# Nanobody variants against an AlpA family phage regulatory protein

The target was an AlpA family phage regulatory protein from Sutterellaceae: MTKKLFYRASEAQEHTALARSTFYAYIAKGLLPPPIKVGDRASAWLVSEIVAVNKARILGKTNEEIKALVSTLVEARSHMEGDADE

Starting nanobody, numbered sequentially along the chain: QVQLVESGGGLVQPGGSLRLSCAASGFTFYPGYFLTLGWFRQAPGQGLEAVAAIDVLRGTTYYADSVKGRFTISRDNSKNTLYLQMNSLRAEDTAVYYCAATVILAGLNPAEYDYWGQGTLVTVSS

Predicted structure:
């Protein structure tokens, strides 16, 4: 099964059900993962990370738990690059 | 789609040891997809009971009190494989053991897990 890897900003906003200002405020607060660069001029969000945060919200996780999740998701990006090849 | 497959179950005498494995398979796994893996069990006539969980990134482990000191959860990220080493087995450890996974930070609450294997039977009997 092939799955979509990236959302553009409008897609990420849509899939979080947040207004634009709240979406970016949550990124600044650590309640949503920051984007990655996918080209010289383009930023994107990892679909898997948006899904994980949505699940945490559905399960009623606190803001502190969601911040810990987001921090862990961002840290895991580094392990994507080196984990299998170490 | 993600599939979890347990193996290593069987019949063992009290005091014995057994090692369970859980292999993840499916299209397009990438590192960091599952943040927490766990083992759960269900004995005949009983509800589902947590056994152990592990944080994939940091390796932090959680154990039910009934298995602390006897069971060890571990994983091999390069193989997408979860293990449960069970030592000093007792009759009350008899159960179907399930591997489970989730994309969030979780512990010993099965409601937090979305992906489940079909189970492997462990029987501890003299």
């Amino acid at each position: 099964m092939t799955k979509k890897l990236f959302y553009r900003a409008s897609e990420a906003q849509e899939h979080t059900a947040l207004a634009r200002s709240t979406f970016y405020a949550y990124i600044a607060k650590g309640l949503l993962p920051p984007p990655i660069k996918v080209g010289d001029r383009a930023s994107a969000w990892l679909v898997s990370e948006i899904v994980a945060v949505n699940k945490a919200r559905i399960l009623g996780k606190t803001n502190e738990e969601i911040k810990a999740l987001v921090s862990t998701l961002v840290e895991a990006r580094s392990h994507m690059e080196g984990d299998a090849d170490e | 789609q993600v599939q979890l497959v347990e193996s290593g179950g069987g019949l063992v005498q009290p005091g014995g040891s057994l090692r369970l494995s859980c292999a993840a398979s499916g299209f397009t796994f990438y590192p960091g997809y599952f943040l927490t893996l766990g083992w759960f069990r269900q004995a005949p006539g009983q509800g589902l009971e947590a056994v152990a969980a592990i944080d994939v990134l940091r390796g932090t482990t959680y154990y039910a009190d009934s298995v602390k000191g006897r069971f060890t959860i571990s994983r091999d990220n390069s193989k997408n494989t979860l293990y449960l080493q069970m030592n000093s087995l007792r009759a009350e450890d008899t159960a179907v053991y399930y591997c489970a996974a989730t994309v969030i930070l979780a512990g010993l609450n099965p409601a937090e897990y979305d992906y489940w294997g079909q189970g492997t039977l462990v029987t501890v009997s003299s």

All structures and binding outcomes below were computed, and none was measured.

1. The first variant had alanine in place of Tyr33, a CDR1 residue that lay against the target's Ser48. With this substitution, predicted binding was weaker than for the starting design. The variant could not be placed reliably, but alanine probably gave up surface that the aromatic ring had covered.

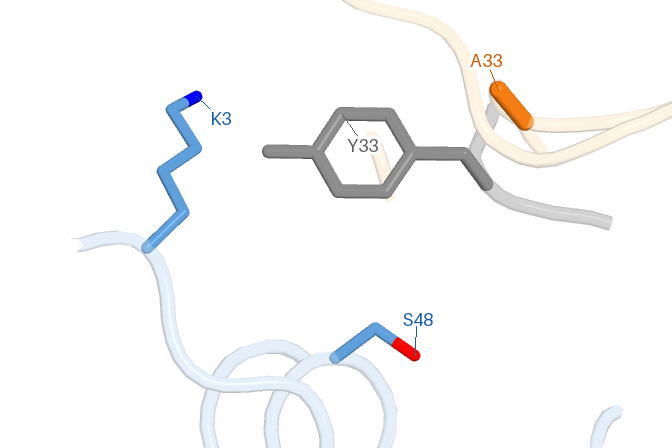
Alanine (orange) in place of Tyr33 (gray), with target Lys3 and Ser48 (blue). Dashes in these pictures mark polar contacts in a single prediction; some don't hold up in repeat predictions, and the text doesn't count them.

2. Serine went in place of Pro31 in CDR1, which touched target Met80. Interaction with the target was predicted to be strongly disfavoured. No dependable pose emerged; in the starting design, the loop may have relied on proline's rigidity or its nonpolar contact.

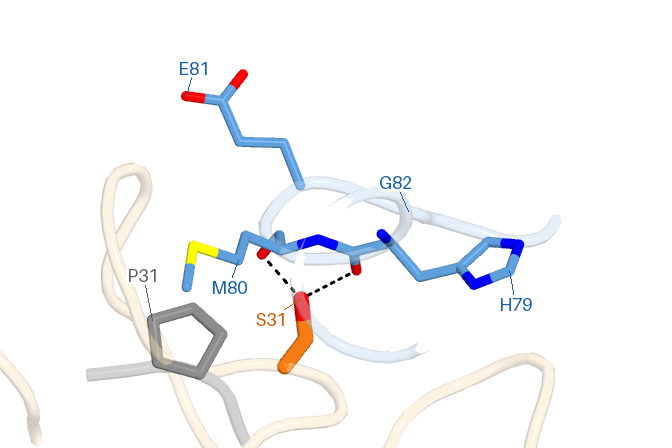
Serine in place of Pro31, with target His79 and Met80.

3. Lysine went in place of Leu35 in CDR1, which rested on Thr72 and Leu73 of a target helix. Modelling suggested that the binder lost much of its affinity. Lysine's position was uncertain, but burying a charge against this largely nonpolar patch was probably costly.

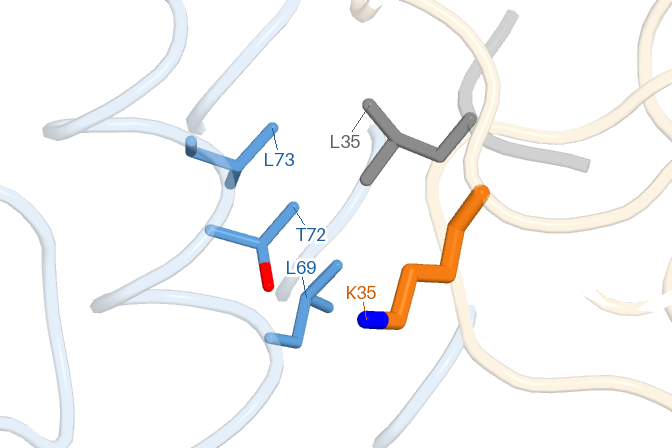
Lysine in place of Leu35, with target Leu69, Thr72 and Leu73.

4. This variant had glutamate in place of Ile104, a CDR3 residue nestled against target Ala52, Lys55 and Leu69. With glutamate there, computed binding was far weaker than for the starting design. Its contacts could not be established. Stripping water from a carboxylate beside alanine and leucine likely outweighed any attraction to the lysine.

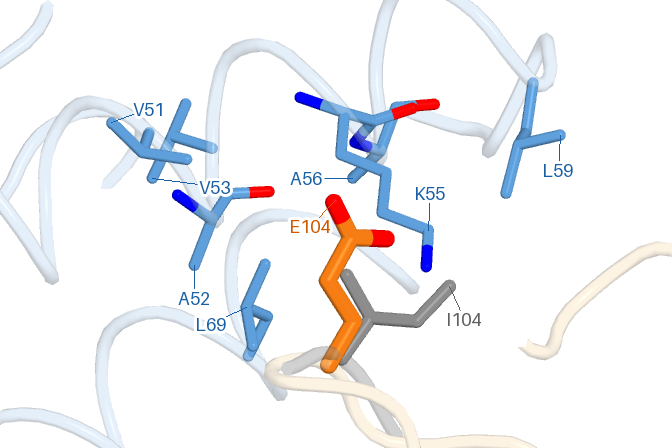
Glutamate in place of Ile104, overlaid on the earlier pose, with target Ala52, Lys55 and Leu69.

5. Glutamine went in place of Leu105 in CDR3, which covered target Ala68, Leu69 and Thr72. In this variant, interaction was expected to be heavily disfavoured. The model gave no trustworthy arrangement, though a polar amide was plausibly a poor match for this mostly hydrophobic helix face.

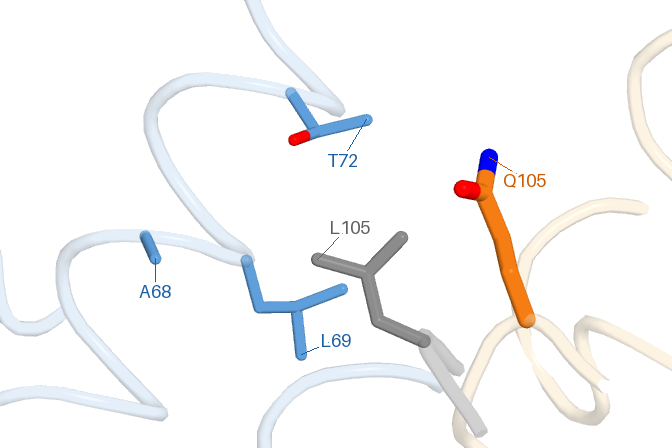
Glutamine in place of Leu105, with target Ala68, Leu69 and Thr72.

6. Phenylalanine went in place of Ile104, the CDR3 contact with target Ala52, Lys55 and Leu69. Modelling indicated a large loss of affinity, so the starting sequence remained the working design. The pose was uncertain. Since phenylalanine is also hydrophobic, the site probably selected for size and shape as well.

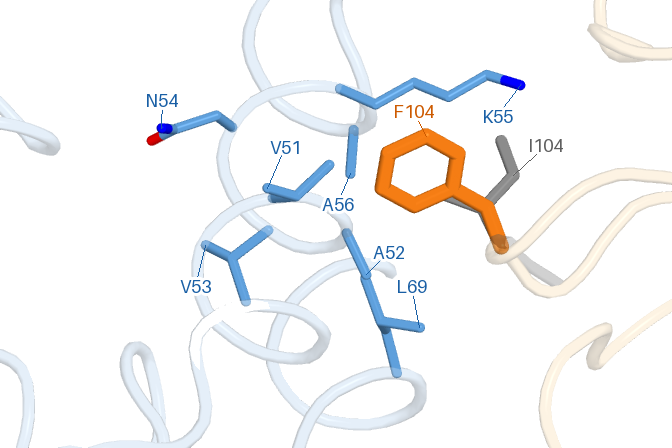
Phenylalanine in place of Ile104, overlaid on the earlier pose, with target Ala52, Lys55 and Leu69.

7. Isoleucine went in place of Phe34, a CDR1 residue with no consistent target contact. With this substitution, predicted binding was stronger than for the working design, and it was carried forward. Isoleucine made no lasting contact either, so the contacts did not explain the gain; an effect on loop shape was one possibility.

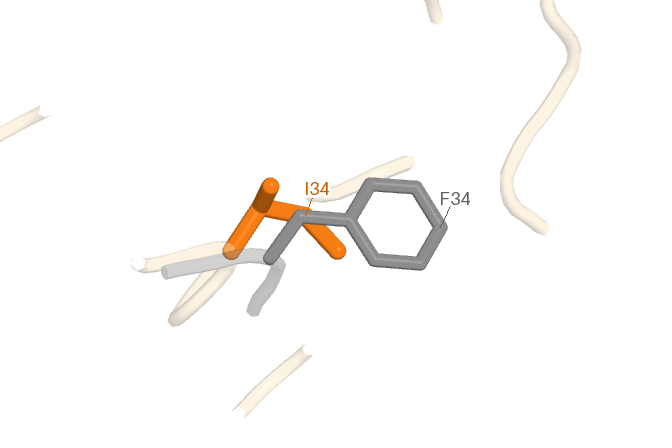
Isoleucine in place of Phe34, with no target residue close enough to be drawn.

8. This variant had isoleucine in place of Val103 in CDR3, which touched target Ala52. Interaction was predicted to be favoured, and the variant became the working design. The binder shifted, and isoleucine reached target Val51 and Lys55 as well as Ala52. Its extra carbon probably extended the nonpolar packing while preserving valine's branched shape.

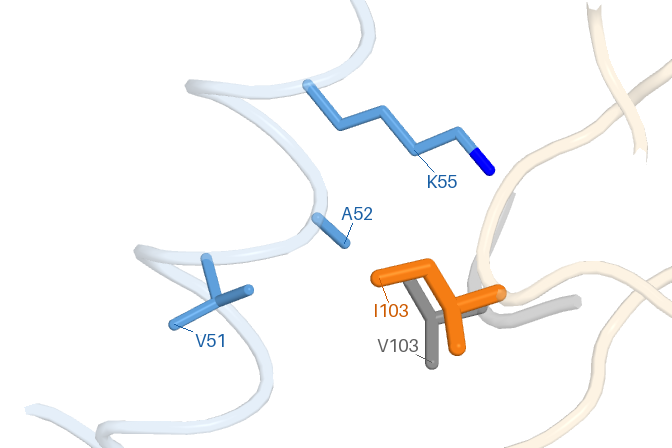
Isoleucine in place of Val103, with target Val51, Ala52 and Lys55.

9. Serine went in place of Thr28 in CDR1, which had no stable contact with the target. Modelling suggested that affinity stayed about the same, and the substitution was not kept. Serine grazed target Glu81, Gly82 and Asp83, while the binder's Pro31 lost the contact it by then made with target His79. Either small hydroxyl side chain seemed adequate at this peripheral position.

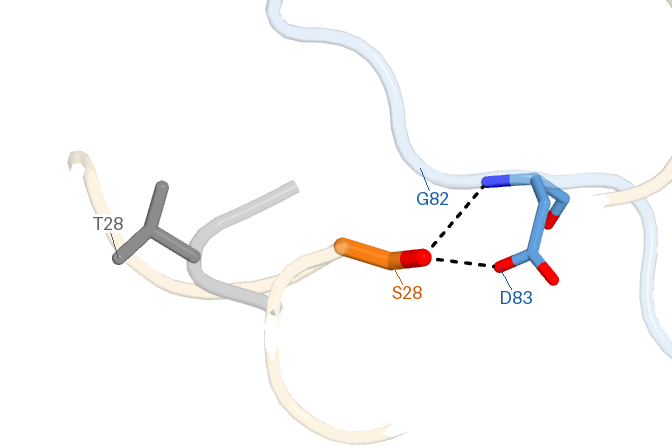
Serine in place of Thr28, the old binder overlaid on the new pose, with target Gly82 and Asp83.

10. Isoleucine went in place of Tyr30 in CDR1, which leaned on target Met80. With isoleucine there, computed binding was about the same as for the working design, which kept its tyrosine. Isoleucine only brushed target Leu5, Ser48 and Met80, and the binder's Pro31 again parted from target His79. The aromatic ring appeared dispensable in this setting.

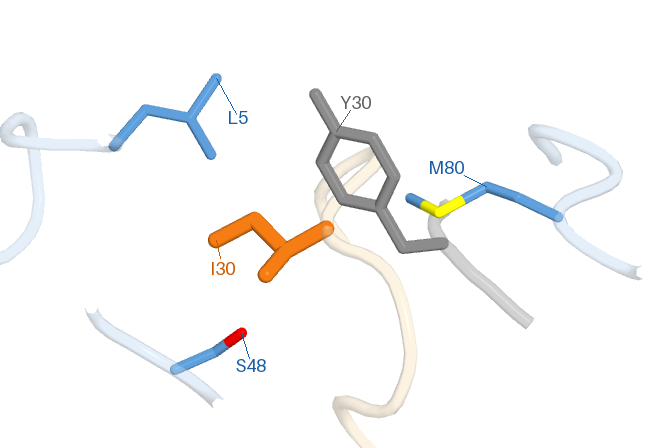
Isoleucine in place of Tyr30, the old binder overlaid on the new pose, with target Leu5, Ser48 and Met80.

11. This variant had valine in place of Leu35, the CDR1 contact with target Thr72 and Leu73. Interaction was expected to be disfavoured, and leucine stayed. Valine scarcely reached either residue, suggesting that the position needed length as well as hydrophobicity.

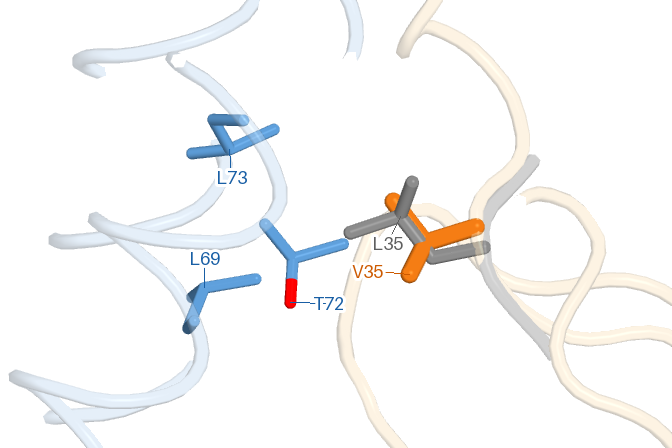
Valine in place of Leu35, with target Leu69, Thr72 and Leu73.

12. Serine again went in place of Pro31, which now sat against target His79. Modelling suggested that the binder gained affinity, and serine joined the working design. It made no steady contact itself, but the pose moved: the binder's Phe29 met target Met80 and its Tyr30 met target Lys3 and Lys4, while its Ile103 left target Val51 and Lys55. A more flexible CDR1 may have allowed this rearrangement. The same substitution had fared far worse in variant 2, so its effect apparently depended on the binder's Ile34, Ile103 or both.

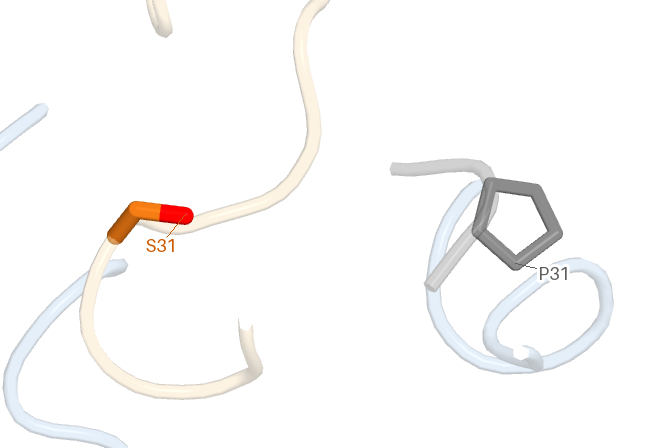
Serine in place of Pro31, the old binder overlaid on the new pose, with no target residue close enough to be drawn.

13. Proline went in place of Leu57 in CDR2, which lay across target Glu75, Ala76 and His79. With proline there, predicted binding was much weaker than for the working design. Proline touched target Thr72 instead, and the binder's Tyr33 lost its contact with target His79. The compact ring probably lacked leucine's reach and may have constrained the loop.

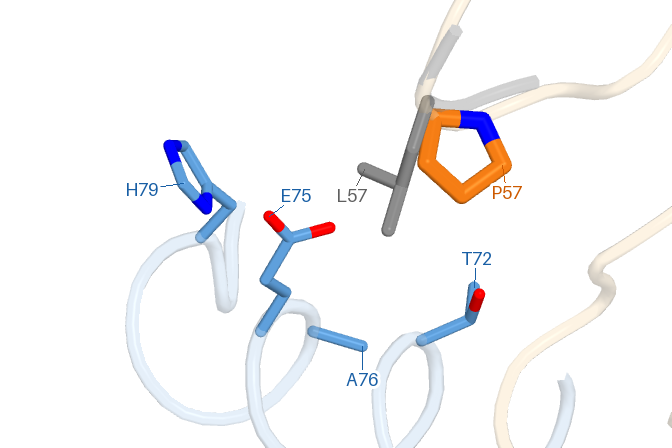
Proline in place of Leu57, with target Thr72, Glu75, Ala76 and His79.

14. Glutamine went in place of Arg58 in CDR2, which formed a salt bridge with target Glu75. In this variant, interaction was computed to be strongly disfavoured. No reliable pose was obtained, but neutral glutamine cannot form an ion pair, which was the likely cause.

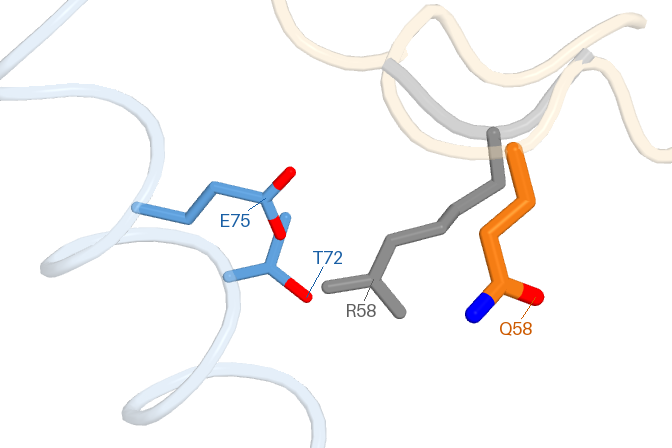
Glutamine in place of Arg58, overlaid on the earlier pose, with target Thr72 and Glu75.

15. This variant had proline in place of Ile103 in CDR3, which rested on target Ala52. Modelling pointed to a steep loss of affinity. Proline made only glancing contact with target Ala52, Leu69 and Leu73. It probably packed less well than valine or isoleucine, and may have distorted the backbone leading into the binder's Ile104 and Leu105.

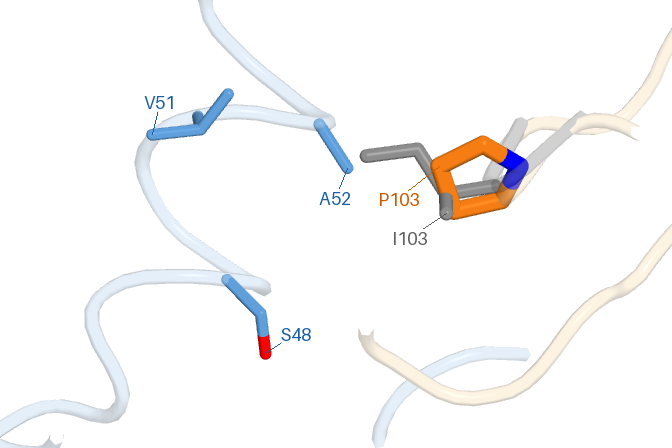
Proline in place of Ile103, with target Ser48, Val51 and Ala52.

16. Tyrosine went in place of Ile104, still seated against target Ala52, Lys55 and Leu69. With tyrosine there, predicted binding was far weaker than for the working design. The variant could not be positioned with confidence; as with phenylalanine, the ring was probably too bulky for the site.

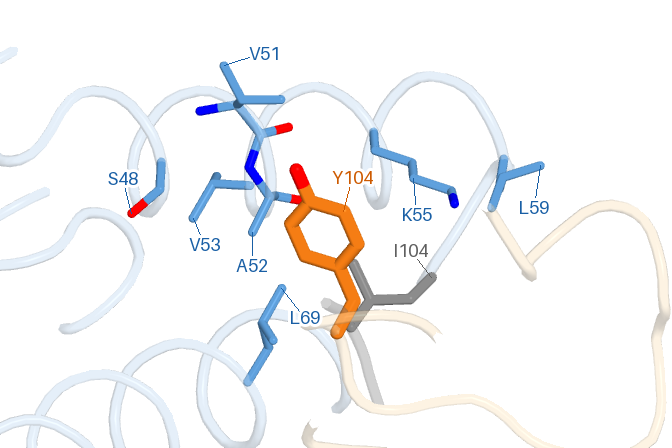
Tyrosine in place of Ile104, overlaid on the earlier pose, with target Ala52, Lys55 and Leu69.

The best design overall was variant 12, with serine in place of Pro31, isoleucine in place of Phe34 and isoleucine in place of Val103. Its interface was modelled with confidence, and its predicted binding was far stronger than that of the starting design.

Final sequence: QVQLVESGGGLVQPGGSLRLSCAASGFTFYSGYILTLGWFRQAPGQGLEAVAAIDVLRGTTYYADSVKGRFTISRDNSKNTLYLQMNSLRAEDTAVYYCAATIILAGLNPAEYDYWGQGTLVTVSS

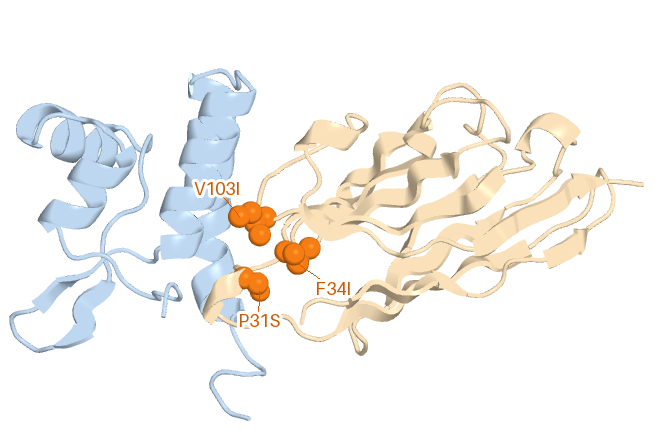
The final complex, with the target pale blue, the binder pale orange and the side chains that differ from the start as orange spheres.

Against this target, the predictions favoured aliphatic side chains fitted closely to the helices. In CDR3, Ile103, Ile104 and Leu105 together covered target Ala52, Lys55, Ala68, Leu69 and Thr72. The binder's Leu35 and Leu57 continued the packing from target Thr72 to His79. Its Tyr33, preferred over alanine at the start, finished against target Ala76, His79 and Met80.

Complementary charges accompanied this packing, with arginine strongly favoured over glutamine at binder position 58, opposite target Glu75. The binder's Glu112 and Asp114 paired with target Lys61 and Lys55 respectively, and its Thr102 hydrogen-bonded to that same Lys55, although these three were never varied. CDR1 offered more latitude: positions 28 and 30 each tolerated a substitution, while Ile34 and, in the later background only, Ser31 helped without steady contacts of their own.

The predictions argued against charge at binder positions 35 and 104, a polar amide at 105, aromatic rings at 104, a shorter side chain at 35, proline at 57 or 103, and removal of the positive charge at 58.